Biochemist: The target is polyhydroxyalkanoic acid synthase from Pseudomonadota: MRVPIKHDLPKEEVRRRLRERMPELPEHMPGGAAEMSSEWPSEDCMKLAVTAVGQTVRVAIEIEEKQVIVDLDLPPMLSFFKPLIAAAVADKGTRLLSGPDSDRGTKS

The starting nanobody, numbered sequentially along its chain, is: QVQLQESGGGLVQAGGSLRLSCVASGRIPDDAIMVWFRQAPGKERKFVAAITIYGTSYAESVKGRFTISRDNAKNTVHLQMNSLKPEDTAVYYCHSLDLDNLRSYWGKGTQVTVSS

Here is the predicted structure of the unmutated complex.
Amino acid sequence: MRVPIKHDLPKEEVRRRLRERMPELPEHMPGGAAEMSSEWPSEDCMKLAVTAVGQTVRVAIEIEEKQVIVDLDLPPMLSFFKPLIAAAVADKGTRLLSGPDSDRGTKS
Amino acid sequence: QVQLQESGGGLVQAGGSLRLSCVASGRIPDDAIMVWFRQAPGKERKFVAAITIYGTSYAESVKGRFTISRDNAKNTVHLQMNSLKPEDTAVYYCHSLDLDNLRSYWGKGTQVTVSS
């Protein structure tokens, strides 16, 4: 499933925001919480694997000049509500990549 | 931790109606995905309906008959089931997925039995 997210940022700023946002996702959650791994195969590509309760979602994030492409590989159990997942990814991604109402950027 | 408790199941004749409720013991984020699943004996758990702040989604087999809703003030999700069929017989489970931390929670289920 591919979700395009438009932005007007330099690629360097997009990379910075993606790297900072990672600490807000649970990376080490004892007691069966989500496990996450991430890597950057290139400066314009980020890959995530998120595993929780026996379900793994693989995510590839491709950074382009005017958009970010989020490609999600959903397990069959989650494919039933793809439109809701797509909407959530688009909304959260747009918020991450858009400036706030203030002169300073949103901490994200 | 969030604990989910389903209620409203029971025995009903075909064509009848039931309303399931799922009460959460802790606060559920507004953008969490709240889901109803069902599992018939010897079958895999199957999706029924989901609700988020972005909208609702239904399995094709229940569209037009089932309605999911959420009452944030009471930390409750409902499943209104109309025009029930024997095929709807299953244990119905409430599920919560928090999109910020990817934690998921399951209820213990409530039995729904539809007889002719």

Structural biologist: None of these binders has been made or tested; structures and binding effects alike are predictions.

Biochemist: Does binding rise after T52S/S57V in the nanobody?

Structural biologist: Yes, predicted binding rises sharply. The starting design has no reliable placement, but now binder V57 rests against target L84, which S52 just grazes. Valine plausibly suits that leucine better than polar serine does, though the substitutions aren't separated. This becomes the parent.

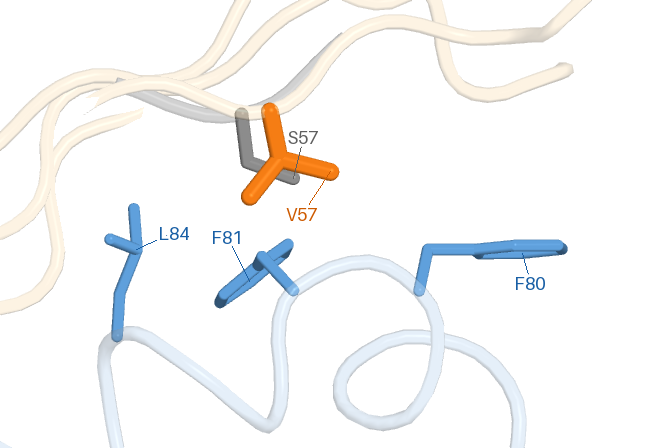
S57V beside target F80, F81 and L84, with the old side chain gray, the new one orange and target residues blue. Only one of the repeated predictions is pictured each time, with dashes for its possible hydrogen bonds; only those that persist from model to model count as bonds in the text.

Biochemist: How does Y54K/R103W affect the favourability of binding?

Structural biologist: It drops steeply in the prediction, and no clear binding mode remains. In the parent, binder Y54 lies against target A87, A88 and D91, hydrogen-bonding to D91, while R103 only brushes target A33. Losing the ring may be the larger cost.

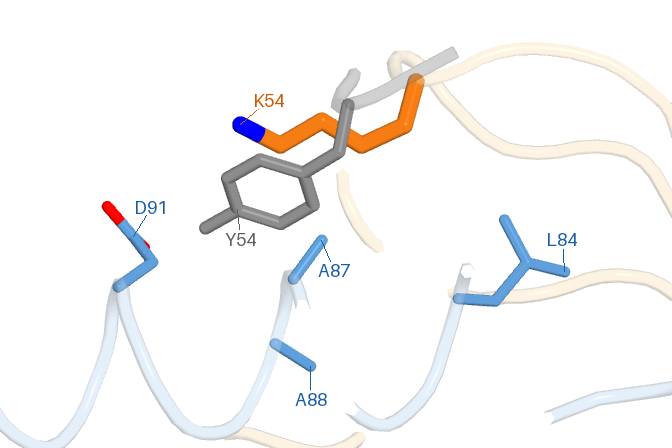
Y54K near target A87, A88 and D91.

Biochemist: Is the I33A/G55D variant a weaker or stronger partner?

Structural biologist: Much weaker, as modelled, with no dependable placement. Binder I33 normally nestles against target F81 and L84, and G55 skims L84. Alanine would cover less of that hydrophobic patch, and aspartate would bring a charge beside it.

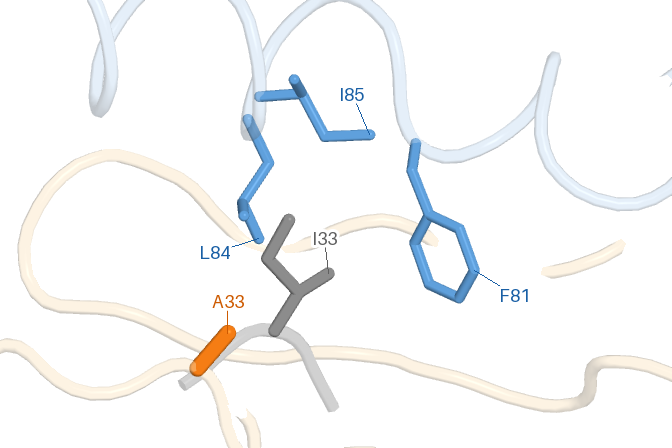
I33A with target F81, L84 and I85.

Biochemist: Does I33M/L99V favour or disfavour binding?

Structural biologist: It is predicted to disfavour binding. Methionine still meets target F81 and L84, and valine, like leucine, only grazes target A88 and K92, so the contacts don't explain the loss.

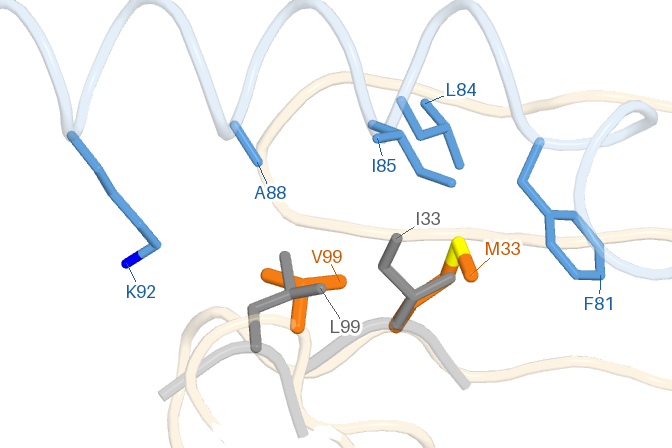
I33M/L99V among target F81, L84, A88 and K92.

Biochemist: Does Y54W/D100L give the target a stronger partner than the parent?

Structural biologist: No, a weaker one is expected. Tryptophan keeps the packing but loses the hydrogen bond to target D91. Leucine touches target K92, where aspartate makes a salt bridge. Nonpolar contact seems a poor exchange for these polar links.

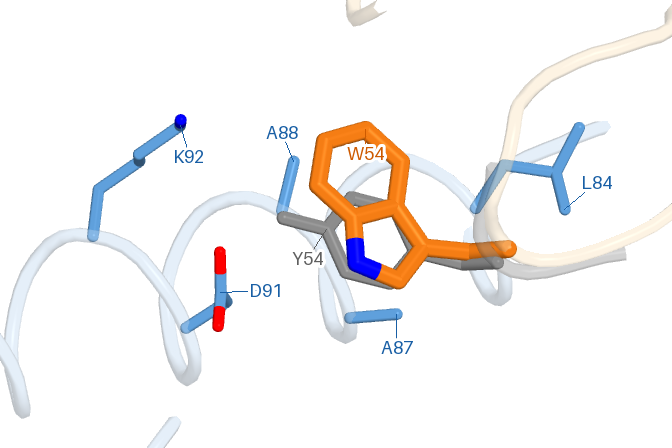
Y54W alongside target A87, A88, D91 and K92.

Biochemist: Would I33K/S52T/Y54M/D100F bind any differently from the parent?

Structural biologist: Yes, far more weakly by prediction, with no settled position. Lysine brings charge to where isoleucine meets target F81 and L84, and the groups bonding to target D91 and K92 are gone. Any of these could contribute.

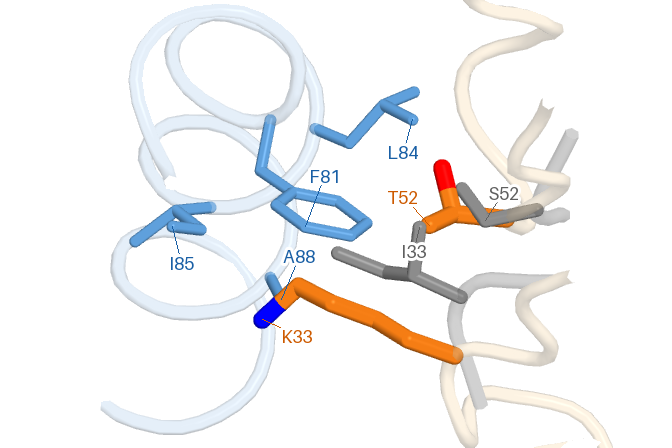
I33K/S52T near target F81, L84 and I85.

Biochemist: Does binding rise after S52T/I53A/Y54R/D100E?

Structural biologist: No, computed binding falls heavily, and the placement is uncertain. In the parent, S52 hardly reaches the target and I53 makes no consistent contact. Glutamate keeps D100's charge, so losing the binder's Y54 ring is a reasonable, unproven suspect.

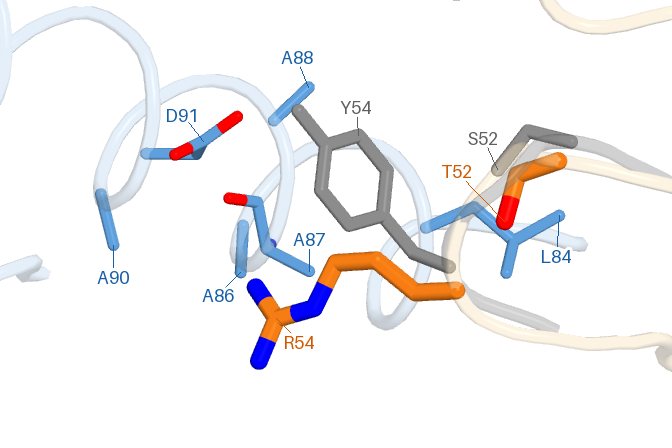
Y54R/S52T laid onto the parent's pose, with target L84, A87, A88 and D91.

Biochemist: What does I33V/Y54T/L102M/S104V do to the favourability of binding?

Structural biologist: It goes far down in the model, leaving no convincing complex. Two packing side chains, binder I33 and Y54, shrink together. L102, lying against target L25 and V50, also changes, as does S104 near target V53, so the cause is unresolved.

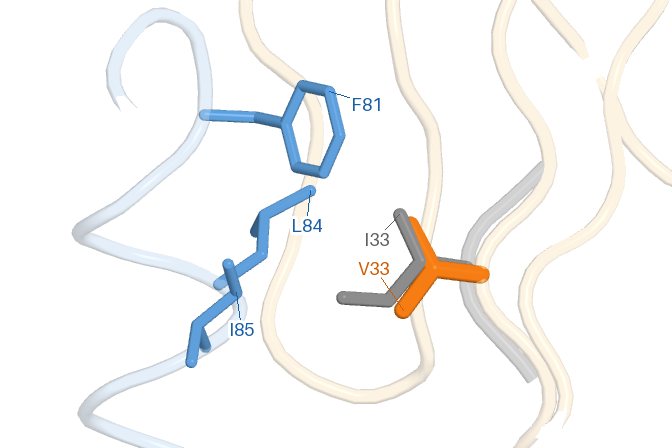
I33V overlaid on the parent's pose, beside target F81, L84 and I85.

Biochemist: Is Y54E/N101S/L102F/R103K a weaker or stronger partner?

Structural biologist: Far weaker, the prediction suggests, without a reliable fit. Glutamate could repel target D91, and replacing binder N101 and L102 may disturb their packing against target L25.

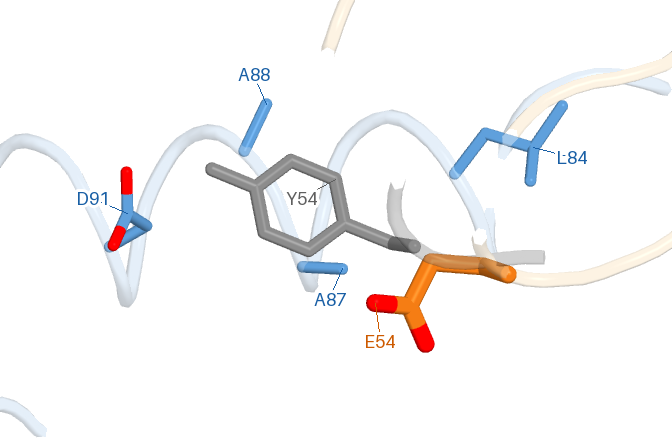
Y54E with target A87, A88 and D91.

Biochemist: Comment on whether Y54K/V57Y favours or disfavours binding.

Structural biologist: It strongly disfavours modelled binding. The nanobody sits differently: its Y57 hydrogen-bonds to the backbone of target F80 and contacts F80, P83 and L84, while its K54 finds no steady partner. The new contacts apparently cannot replace those of Y54.

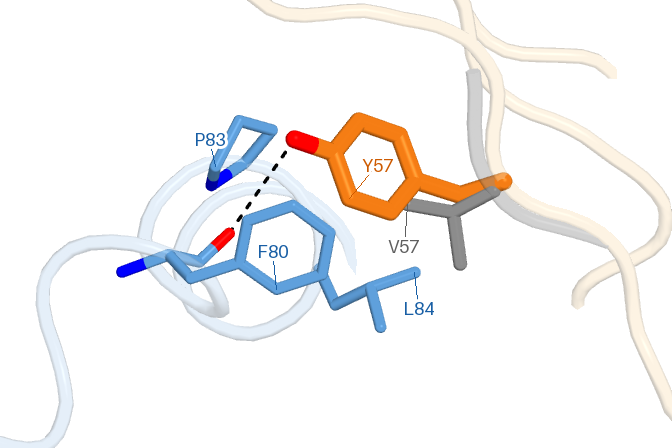
V57Y by target F80, P83 and L84, with the old binder laid onto the new pose.

Biochemist: Could I51F/L97I give the target a stronger partner?

Structural biologist: Yes, a stronger one is predicted. The pose shifts, and binder I97 presses against target F81, whereas leucine only brushes L78 and F81. Binder position 51 grazes target L84 either way. Closer packing around F81 may explain the gain, though neither substitution is isolated. Both carry forward.

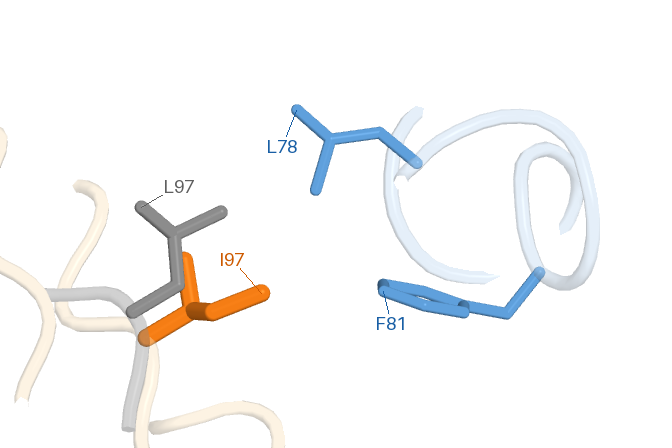
L97I beside target L78 and F81.

Biochemist: Would D31N/L102Y/R103V/S104A bind differently from this parent?

Structural biologist: Yes, more strongly, as computed. Binder residues 102 to 104, in the CDR3 loop, have at most glancing contacts in the parent. Now Y102 and A104 form backbone-to-backbone hydrogen bonds with target A34 and G32, respectively. Y102 also leans on target M36, V103 and Y105 on target G32, and W106 on target V53.

Binder N31 gives up aspartate's salt bridge to target K92 and just reaches target R95. Binder L99 also loses K92, while D100 gains a salt bridge to R95. The new side chains may help CDR3 lie along the target's loop, where backbones can pair. This becomes the parent.

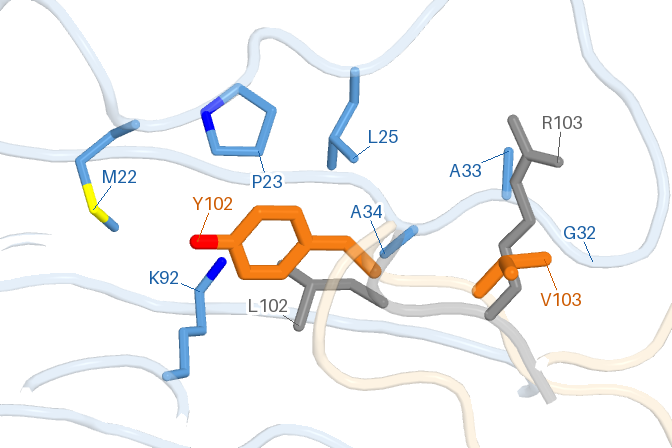
L102Y/R103V near target L25, G32, A33 and A34.

Biochemist: Does binding rise after S52Y/D100P?

Structural biologist: No, predicted binding plunges, with no clear placement. Proline removes the charge that pairs with target R95 and constrains the loop, while tyrosine may crowd the spot where serine skims target L84.

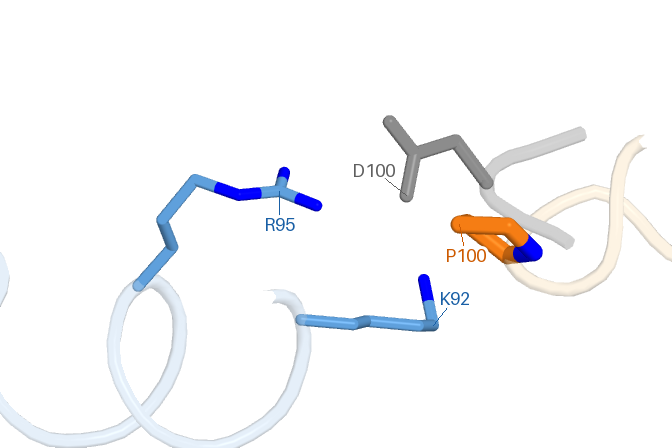
D100P laid onto the parent's pose, with target K92 and R95.

Biochemist: How is the favourability of binding affected by Y54G/D100K?

Structural biologist: It is expected to fall greatly, and no trustworthy pose emerges. Glycine strips away the ring covering target A87, A88 and D91, and lysine would face target R95 with a like charge.

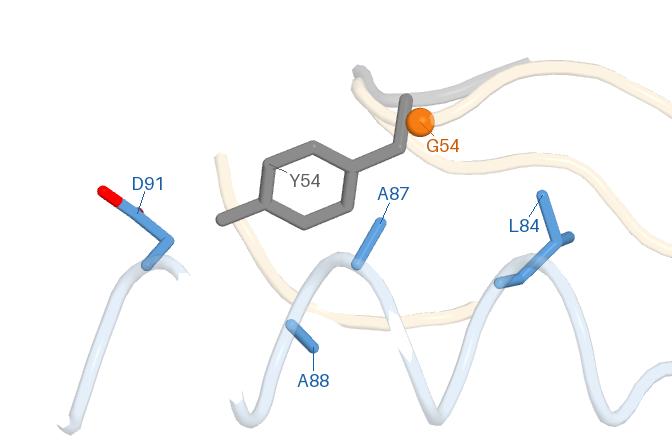
Y54G overlaid on the parent's pose, near target A87, A88 and D91.

Biochemist: Is the V57N/D100G variant a weaker or stronger partner?

Structural biologist: Much weaker in the model, with its position unresolved. Polar asparagine probably suits target F81 and L84 less well than valine does, and glycine cannot form the salt bridge to target R95.

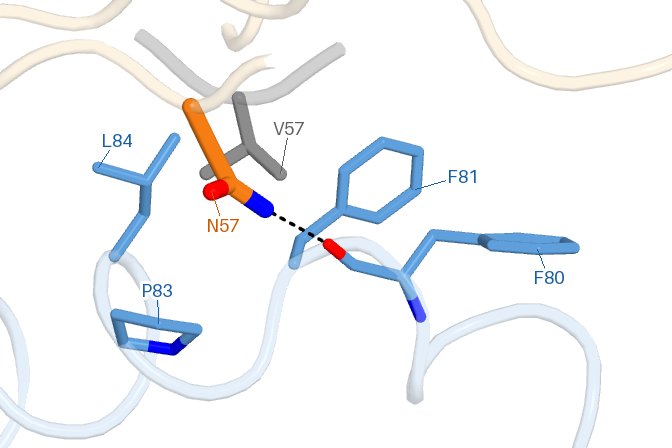
V57N among target F80, F81, P83 and L84.

Biochemist: Does T56I/L99Y favour or disfavour binding?

Structural biologist: It heavily disfavours predicted binding, leaving no credible placement. Binder T56 only grazes target L84, while L99 sits against target A88. Tyrosine may be too bulky there, though the isoleucine could also matter.

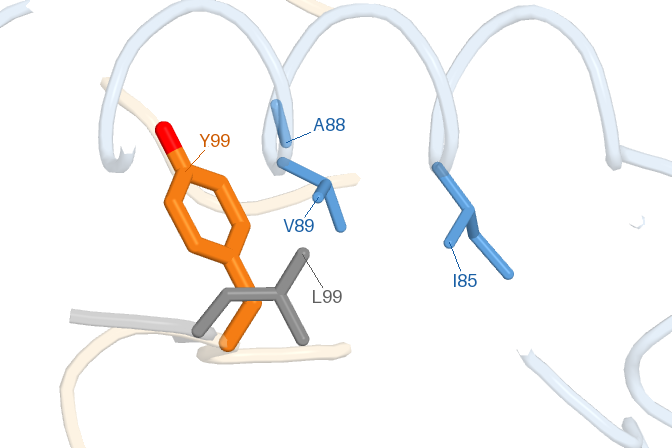
L99Y beside target I85, A88 and V89.

Biochemist: Which design is best overall?

Structural biologist: The one combining T52S/S57V, I51F/L97I and D31N/L102Y/R103V/S104A: QVQLQESGGGLVQAGGSLRLSCVASGRIPDNAIMVWFRQAPGKERKFVAAFSIYGTVYAESVKGRFTISRDNAKNTVHLQMNSLKPEDTAVYYCHSIDLDNYVAYWGKGTQVTVSS

It is predicted to bind far better than the start, with moderate confidence in its interface.

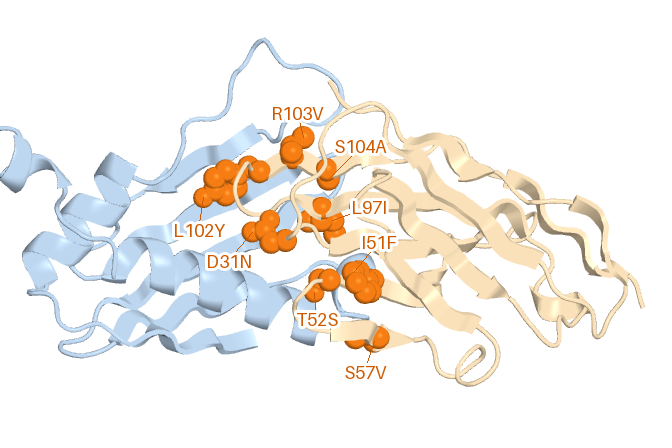
The final complex, target pale blue and binder pale orange, with side chains that differ from the start as orange spheres.

Biochemist: What does this target want from a binder?

Structural biologist: The predictions favour hydrophobic cover for target F81 and L84. Binder I33 and V57 reach both, with V35, F47, A50 and I97 also around F81, while F37 and W106 meet target M77.

Along the target's helix, they favour binder Y54, which both packs and hydrogen-bonds to target D91, leucine at 99 against target A88, and aspartate at 100 opposite target R95. At binder positions 102 to 104, they favour tyrosine, valine and alanine, with backbone pairing to target G32 and A34.

They disfavour variants that put polar or charged groups on the hydrophobic patch, replace binder I33 or Y54, remove D100's charge, or add bulk at 52 or 99. Since substitutions always come in groups here, each single-position preference remains an inference.